The target was a bacterial transcriptional regulator of the Lrp/AsnC family, or possibly one domain of it. The site comprised a helical surface and an adjacent β-strand whose backbone was available for pairing.

Target sequence: MAKLDKIDLKIVDFLMKDGRTQASEIARALGISERTVRYRINNLLKSGVIRVQAFVNPAAVGFPVFADVFVEIEPHEIQEVAQKIAKFDLVAYASCTMGETDMSLQVVARDNTELFNFVTKVLSKVPGVKKTTTFIIPMILKDINEWRIPSSVLENNDSQTKGKVPGEETQEDEE

Starting minibinder, 73 residues: SPDNEIVVDVKEVTIDGKKYAAVKVEIINPDGDVLHTFDMLQDLKDPRQAFTVYDDDRVPVYEIKKGKVRRIN

Predicted complex (target, then binder):
């Protein structure tokens, strides 16, 4: 697990707001050297804590219908069927789940008719699909890409020594 | 091939003072198993939320529009 300090969290906050934010701008805002910011960003990228990429808004390109689709799959076919379902163009998110359903999908569509036809004529025709349950999502309040690292990470995963100024002495050397 | 049954239920609901249609669509095979369930909320004033239900032969069967179900053929 990556160990993060307060500077790392602040840098991540800048990049989550705008992934194109330059290291020099972050350095000025935080009062640290640009070299330090570049080093920290490189480590965040190499460790896999962050990645920087464009996200497409489906509604802006003509796909305003969002739905949750839950899929039950024949037990002996789950992995193969799930991989096939995950590759459909209208599937924006797919996961394997535990419980009564085997997959949870987010599906995008141009309209409700396209969504209905995708589920009943494409998804349902994949061998091994037993049952689907679809809920239209009229509003997405927060998606996974908006999740922010909670400051409690500094208490649980971060060492006091990682965030310290060189030469600072501390008596907190337990655990 | 055997035809699936398409069941549509529509109720008017009020959420925070605004009226909607709660639309449920179930597709049931000849053995009585529910193959697909759709649970939708349709703003009664937005015609873009209308949609068409097709049978297995791609023939339109129902239109659900402004909280009303209309058989097409």
């Amino acid at each position: 697990m990556a160990k993060l300090d307060k500077i790392d969290l602040k840098i991540v906050d800048f990049l989550m707001k705008d992934g194109r934010t330059q290291a020099s701008e972050i350095a000025r805002a935080l009062g640290i050297s640009e070299r330090t910011v570049r080093y920290r960003i490189n480590n965040l990228l190499k460790s896999g804590v962050i990645r920087v990429q464009a996200f497409v808004n489906p509604a802006a390109v003509g796909f305003p219908v969002f739905a949750d689709v839950f899929v039950e799959i024949e037990p002996h076919e789950i992995q193969e069927v799930a991989q096939k379902i995950a590759k459909f163009d209208l599937v924006a998110y797919a996961s394997c789940t535990m419980g009564e359903t085997d997959m949870s999908l987010q599906v995008v569509a141009r309209d409700n008719t396209e969504l209905f036809n995708f589920v009943t004529k494409v998804l349902s025709k994949v061998p091994g699909v037993k049952k689907t349950t679809t809920f239209i999502i009229p509003m997405i309040l927060k998606d996974i890409n908006e999740w922010r690292i909670p400051s409690s990470v500094l208490e649980n995963n971060d060492s006091q020594t990682k965030g310290k100024v060189p030469g600072e002495e501390t008596q907190e050397d337990e655990e | 091939s055997p035809d699936n049954e398409i069941v549509v239920d529509v109720k008017e609901v009020t959420i925070d003072g605004k009226k909607y249609a709660a639309v449920k669509v179930e597709i049931i095979n000849p053995d009585g198993d529910v193959l697909h369930t759709f649970d939708m909320l349709q703003d009664l004033k937005d015609p873009r939320q209308a949609f068409t239900v097709y049978d297995d032969d791609r023939v339109p069967v129902y239109e659900i529009k402004k909280g009303k179900v209309r058989r097409i053929n």

The helical part of the site ran from N112 to S124, and the strand from K130 to I136. In the starting design, the binder's third strand paired with this target strand, while its fourth lay against the helix. All structures and effects on binding described here were computed rather than measured, with each outcome reflecting how a predicted interface was rated.

The first trial, I27V in the binder's second strand, left computed binding about the same. Isoleucine and valine both rested against target F116, suggesting that the shorter branched side chain was enough to reach the ring. The starting design remained the baseline.

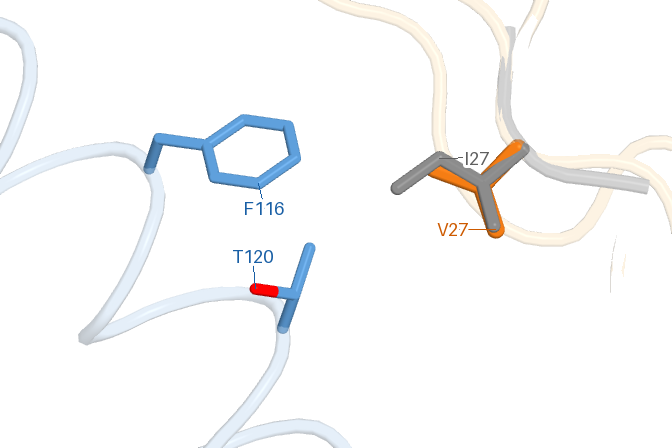
Binder substitution I27V beside target F116 and T120, with the old side chain in gray, the new one in orange and target residues in blue. Each close-up shows one of several predicted models, with close polar atoms joined by dashes; some don't hold up in repeat predictions, and the text doesn't count them.

The loop substitution D55I was disfavored by the calculation. The aspartate had only grazed target K121, but isoleucine made no steady target contact, and binder R58 lost its packing against that lysine. A hydrophobic residue may have unsettled this polar loop, and D55 was kept.

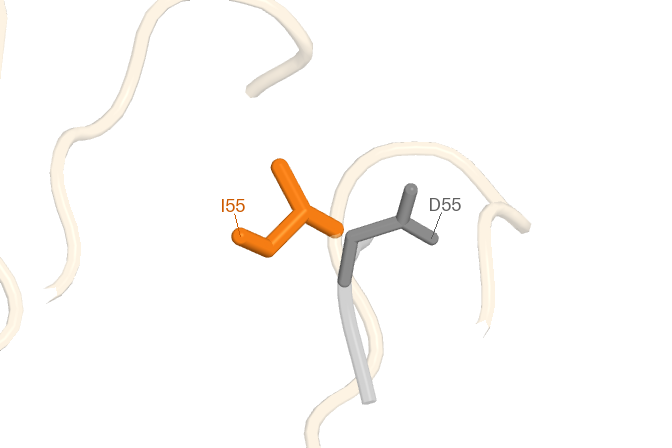
Binder substitution D55I, with no target residue near enough to be drawn.

T52W, in the fourth strand, made no appreciable difference to the score. The backbone hydrogen bond from this position to target T113 gave way to a glancing contact, while binder M40 gained packing against target L115. The loss and gain may have offset each other, and the baseline stood.

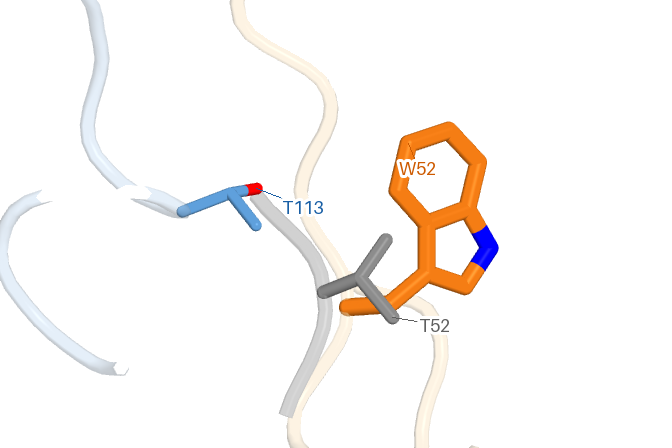
Binder substitution T52W beside target T113.

The fourth trial combined V25W, M40V and Y54Q, in the second, third and fourth strands, and gave a far poorer predicted binder. Beforehand, binder V25 had brushed target F116, M40 had lain against target I136, and Y54 against target T113. The variant could not be placed on the target with confidence, so there were no new contacts to interpret and no single substitution could be blamed. None was retained.

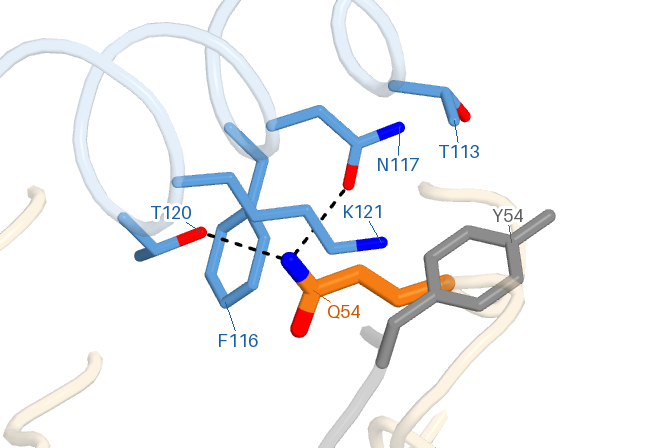
Binder substitution Y54Q with target T113, F116, N117, T120 and K121.

With the loop substitution R58D, computed binding went up. Arginine had packed against target K121, bringing like charges together, whereas aspartate formed a salt bridge with it. Replacing repulsion with attraction probably explained the gain, which came despite the loss of contact between binder M40 and target I136. This variant became the baseline.

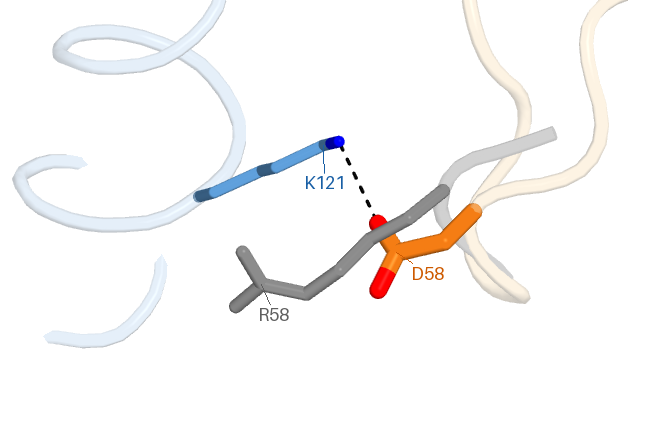
Binder substitution R58D beside target K121.

A50K, in the loop before the fourth strand, was neither favored nor disfavored. Lysine, like alanine, made only marginal contact with target T113, so its added length and charge apparently found no partner. The baseline was unchanged.

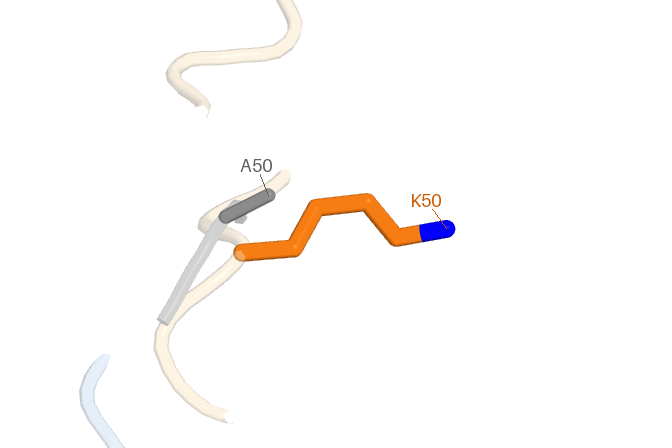
Binder substitution A50K, with no target residue within drawing range.

When L35Y, F38W and D39N were introduced together in the third strand, the modelled interface improved. Y35 kept the backbone pairing with target T132 and added packing on S124. W38 retained contact with target F116, V119 and T134, gave up T120, and reached N112, L115 and I136. N39 preserved the pairing with target T134 and I136 and the packing on F135, and added a hydrogen bond to the T134 backbone, plausibly because an amide can donate where a carboxylate cannot. This trial alone could not apportion the credit, and all three substitutions entered the baseline.

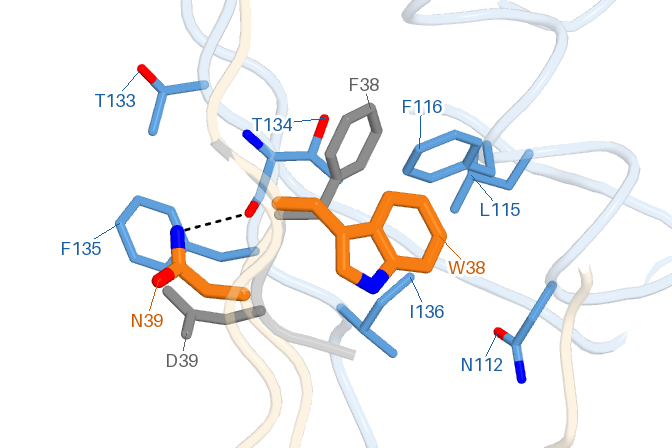
Binder substitutions F38W and D39N among target N112, L115, F116 and T133 to I136.

The eighth trial paired the reversion Y35L with A50K and was superior by the score. Leucine gave up the packing on target S124 but held the backbone pairing with T132. K50 made a backbone hydrogen bond to target N112, which alanine had scarcely reached. Binder F51 gained contact with target I136, and binder Y54 packed against and hydrogen-bonded to T113, although binder V25, I27 and H36 lost some contacts. Since A50K had been neutral earlier, either the reversion or the new context may have mattered. Both were carried forward.

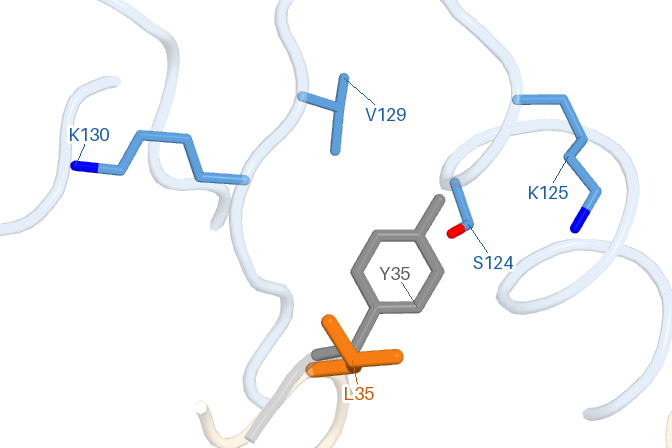
Binder substitution Y35L near target S124, K125, V129 and K130.

With V34W, H36L and W38F, in and just before the third strand, the modelled interface deteriorated sharply. W34 lay against target K131 as valine had, and F38 kept target L115, F116 and T134 but lost V119. L36 still touched target V119 and T120, but could not reproduce the histidine's hydrogen bonds to S124 and T132. Those bonds were a plausible part of the cost, although contacts also shifted elsewhere and the three effects were confounded. The set was discarded.

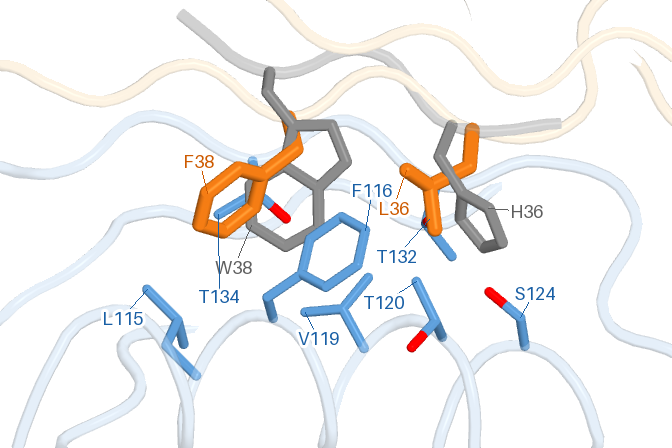
Binder substitutions W38F and H36L with target L115, F116, V119, T120, S124, T132 and T134.

K50R left computed binding essentially level. Arginine made the same backbone hydrogen bond to target N112, an interaction unlikely to distinguish between two long, basic side chains. The baseline kept its lysine.

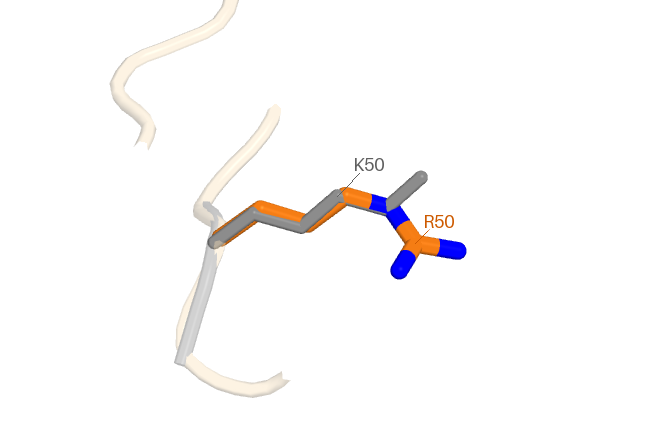
Binder substitution K50R, with no target residue close enough to appear.

The combination of W38F and F51Y was inferior by the score and was not adopted. F38 exchanged contact with target L115 for T120, and binder H36 gained packing on target S124 and T132. In the fourth strand, Y51 held target N112 and I136 but lost the contact that phenylalanine had made with F116. From this trial alone, either substitution could have been responsible.

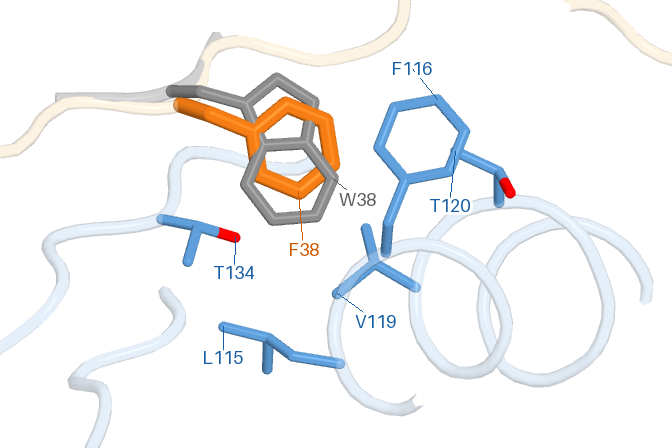
Binder substitution W38F among target L115, F116, V119, T120 and T134.

W38F by itself was favored by the calculation and became the baseline. Phenylalanine again traded target L115 for T120 while keeping F116, V119 and T134, and binder H36 again settled against S124 and T132. The smaller ring seemed to fit better between helix and strand. The comparison also implicated F51Y in the preceding result, perhaps because its hydroxyl suited the nonpolar surroundings poorly, and pointed to V34W, H36L or both in the ninth trial.

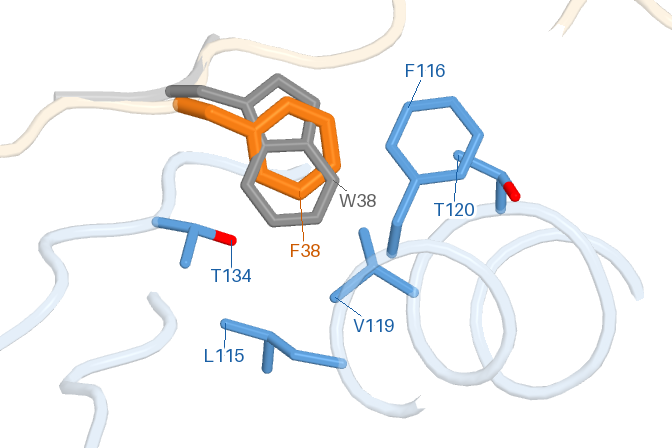
Binder substitution W38F with target L115, F116, V119, T120 and T134 around it.

H36R sent computed binding steeply down. Histidine had fitted against target V119, T120, S124 and T132, hydrogen-bonding to the latter two, whereas the arginine variant yielded no reliable bound arrangement. A long, charged side chain probably could not replace a compact polar ring in this space, and H36 was retained.

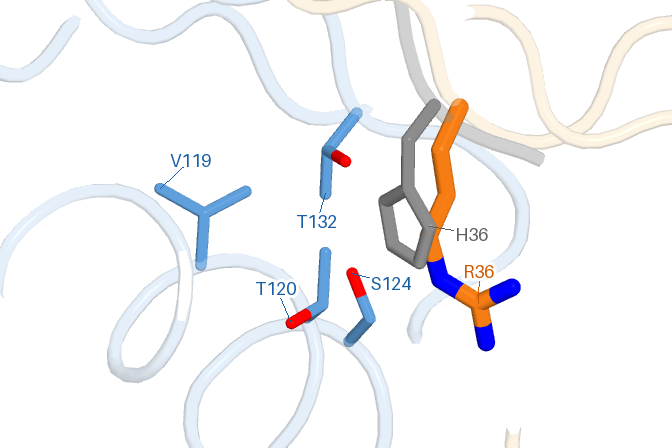
Binder substitution H36R beside target V119, T120, S124 and T132.

L35E produced a much poorer predicted binder and was set aside. Backbone pairing with target T132 survived, but binder V34 lost target K131, and binder H36 lost its packing on V119 and its hydrogen bond to S124. Further along the strand, M40 gained target N112 and L115. The strand may have shifted, although the glutamate's own contacts did not explain why. It formed no salt bridge with the nearby target lysines.

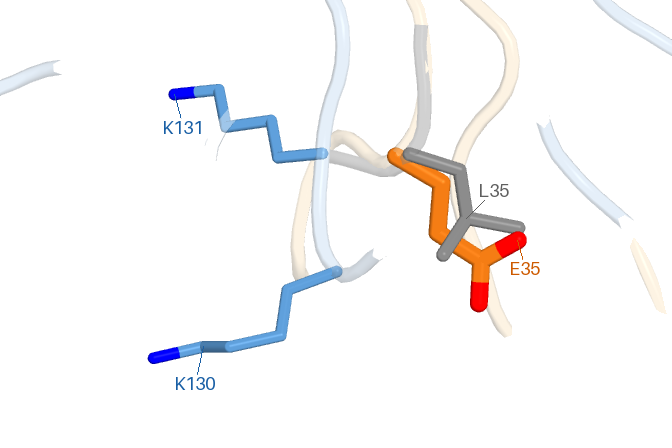
Binder substitution L35E near target K130 and K131.

M40K, also in the third strand, was strongly disfavored. Lysine lay against target I136 just as methionine had, so the contacts alone did not account for the result. A likely cost was the placement of a charge against a hydrophobic side chain. Methionine stayed in the baseline.

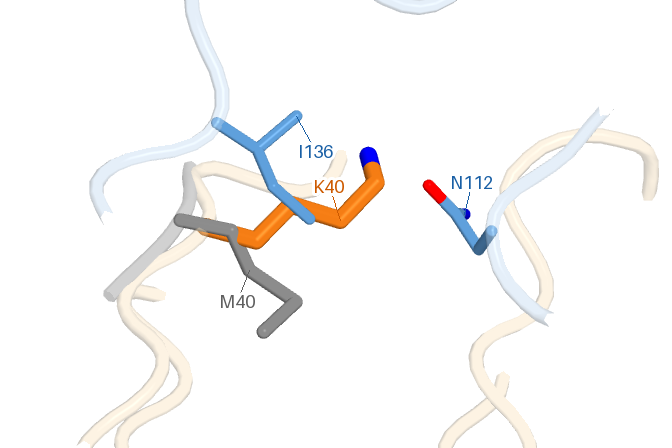
Binder substitution M40K beside target N112 and I136.

Together, K50L and Y54I were far inferior by the score. The backbone hydrogen bond from position 50 moved from target N112 to T113. Y54 had packed on target T113 and F116 and hydrogen-bonded to T113, whereas isoleucine lay against N117 and K121. Binder M40 and L41 gained contacts near the start of the helix while V34 and H36 lost packing, suggesting that the binder had tilted. Neither substitution was tested alone, and neither was kept.

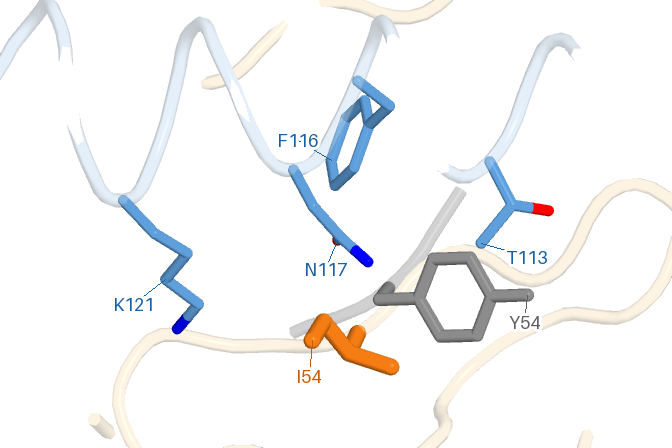
Binder substitution Y54I with target T113, F116, N117 and K121.

The best design overall was that of the twelfth trial, which differed from the start by D39N, A50K and R58D. It was a far better predicted binder than the starting design, and its interface was modelled with confidence. Only D39N separated it from the neutral variant of the sixth trial, which indirectly supported a contribution from the asparagine.

Final sequence: SPDNEIVVDVKEVTIDGKKYAAVKVEIINPDGDVLHTFNMLQDLKDPRQKFTVYDDDDVPVYEIKKGKVRRIN

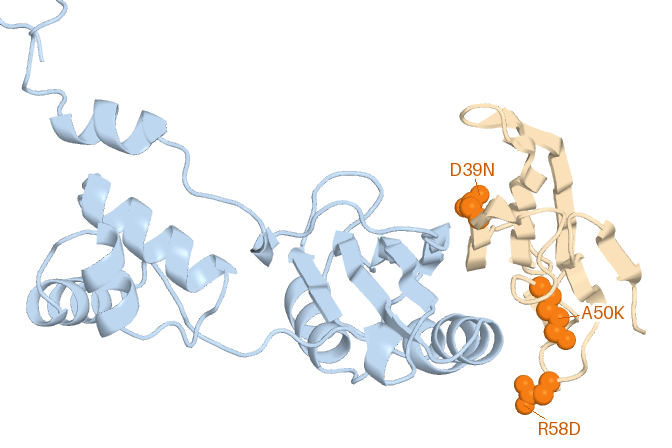
The whole final complex, with the target in pale blue, the binder in pale orange and side chains that differ from the start as orange spheres.

Taken together, the predictions favored a binder that paired the backbone of residues 35, 37 and 39 with target T132, T134 and I136 while covering the neighboring helix. On that strand, they preferred leucine at 35, a compact hydrogen-bonding histidine at 36, phenylalanine over tryptophan at 38, a neutral amide at 39 and nonpolar methionine at 40. Target F116 was the hydrophobic center, surrounded by binder I27, F38, F51, V53 and Y54, with valine also tolerated at 27. At the rim, the calculation favored an acidic residue at 58 opposite target K121 and accepted either lysine or arginine at 50. The changes to avoid, by these predictions, were the charged substitutions L35E, H36R and M40K along the paired strand, isoleucine in place of the loop residue D55, and probably tyrosine at 51. Replacing Y54 was also suspect, although it was only tried alongside other substitutions.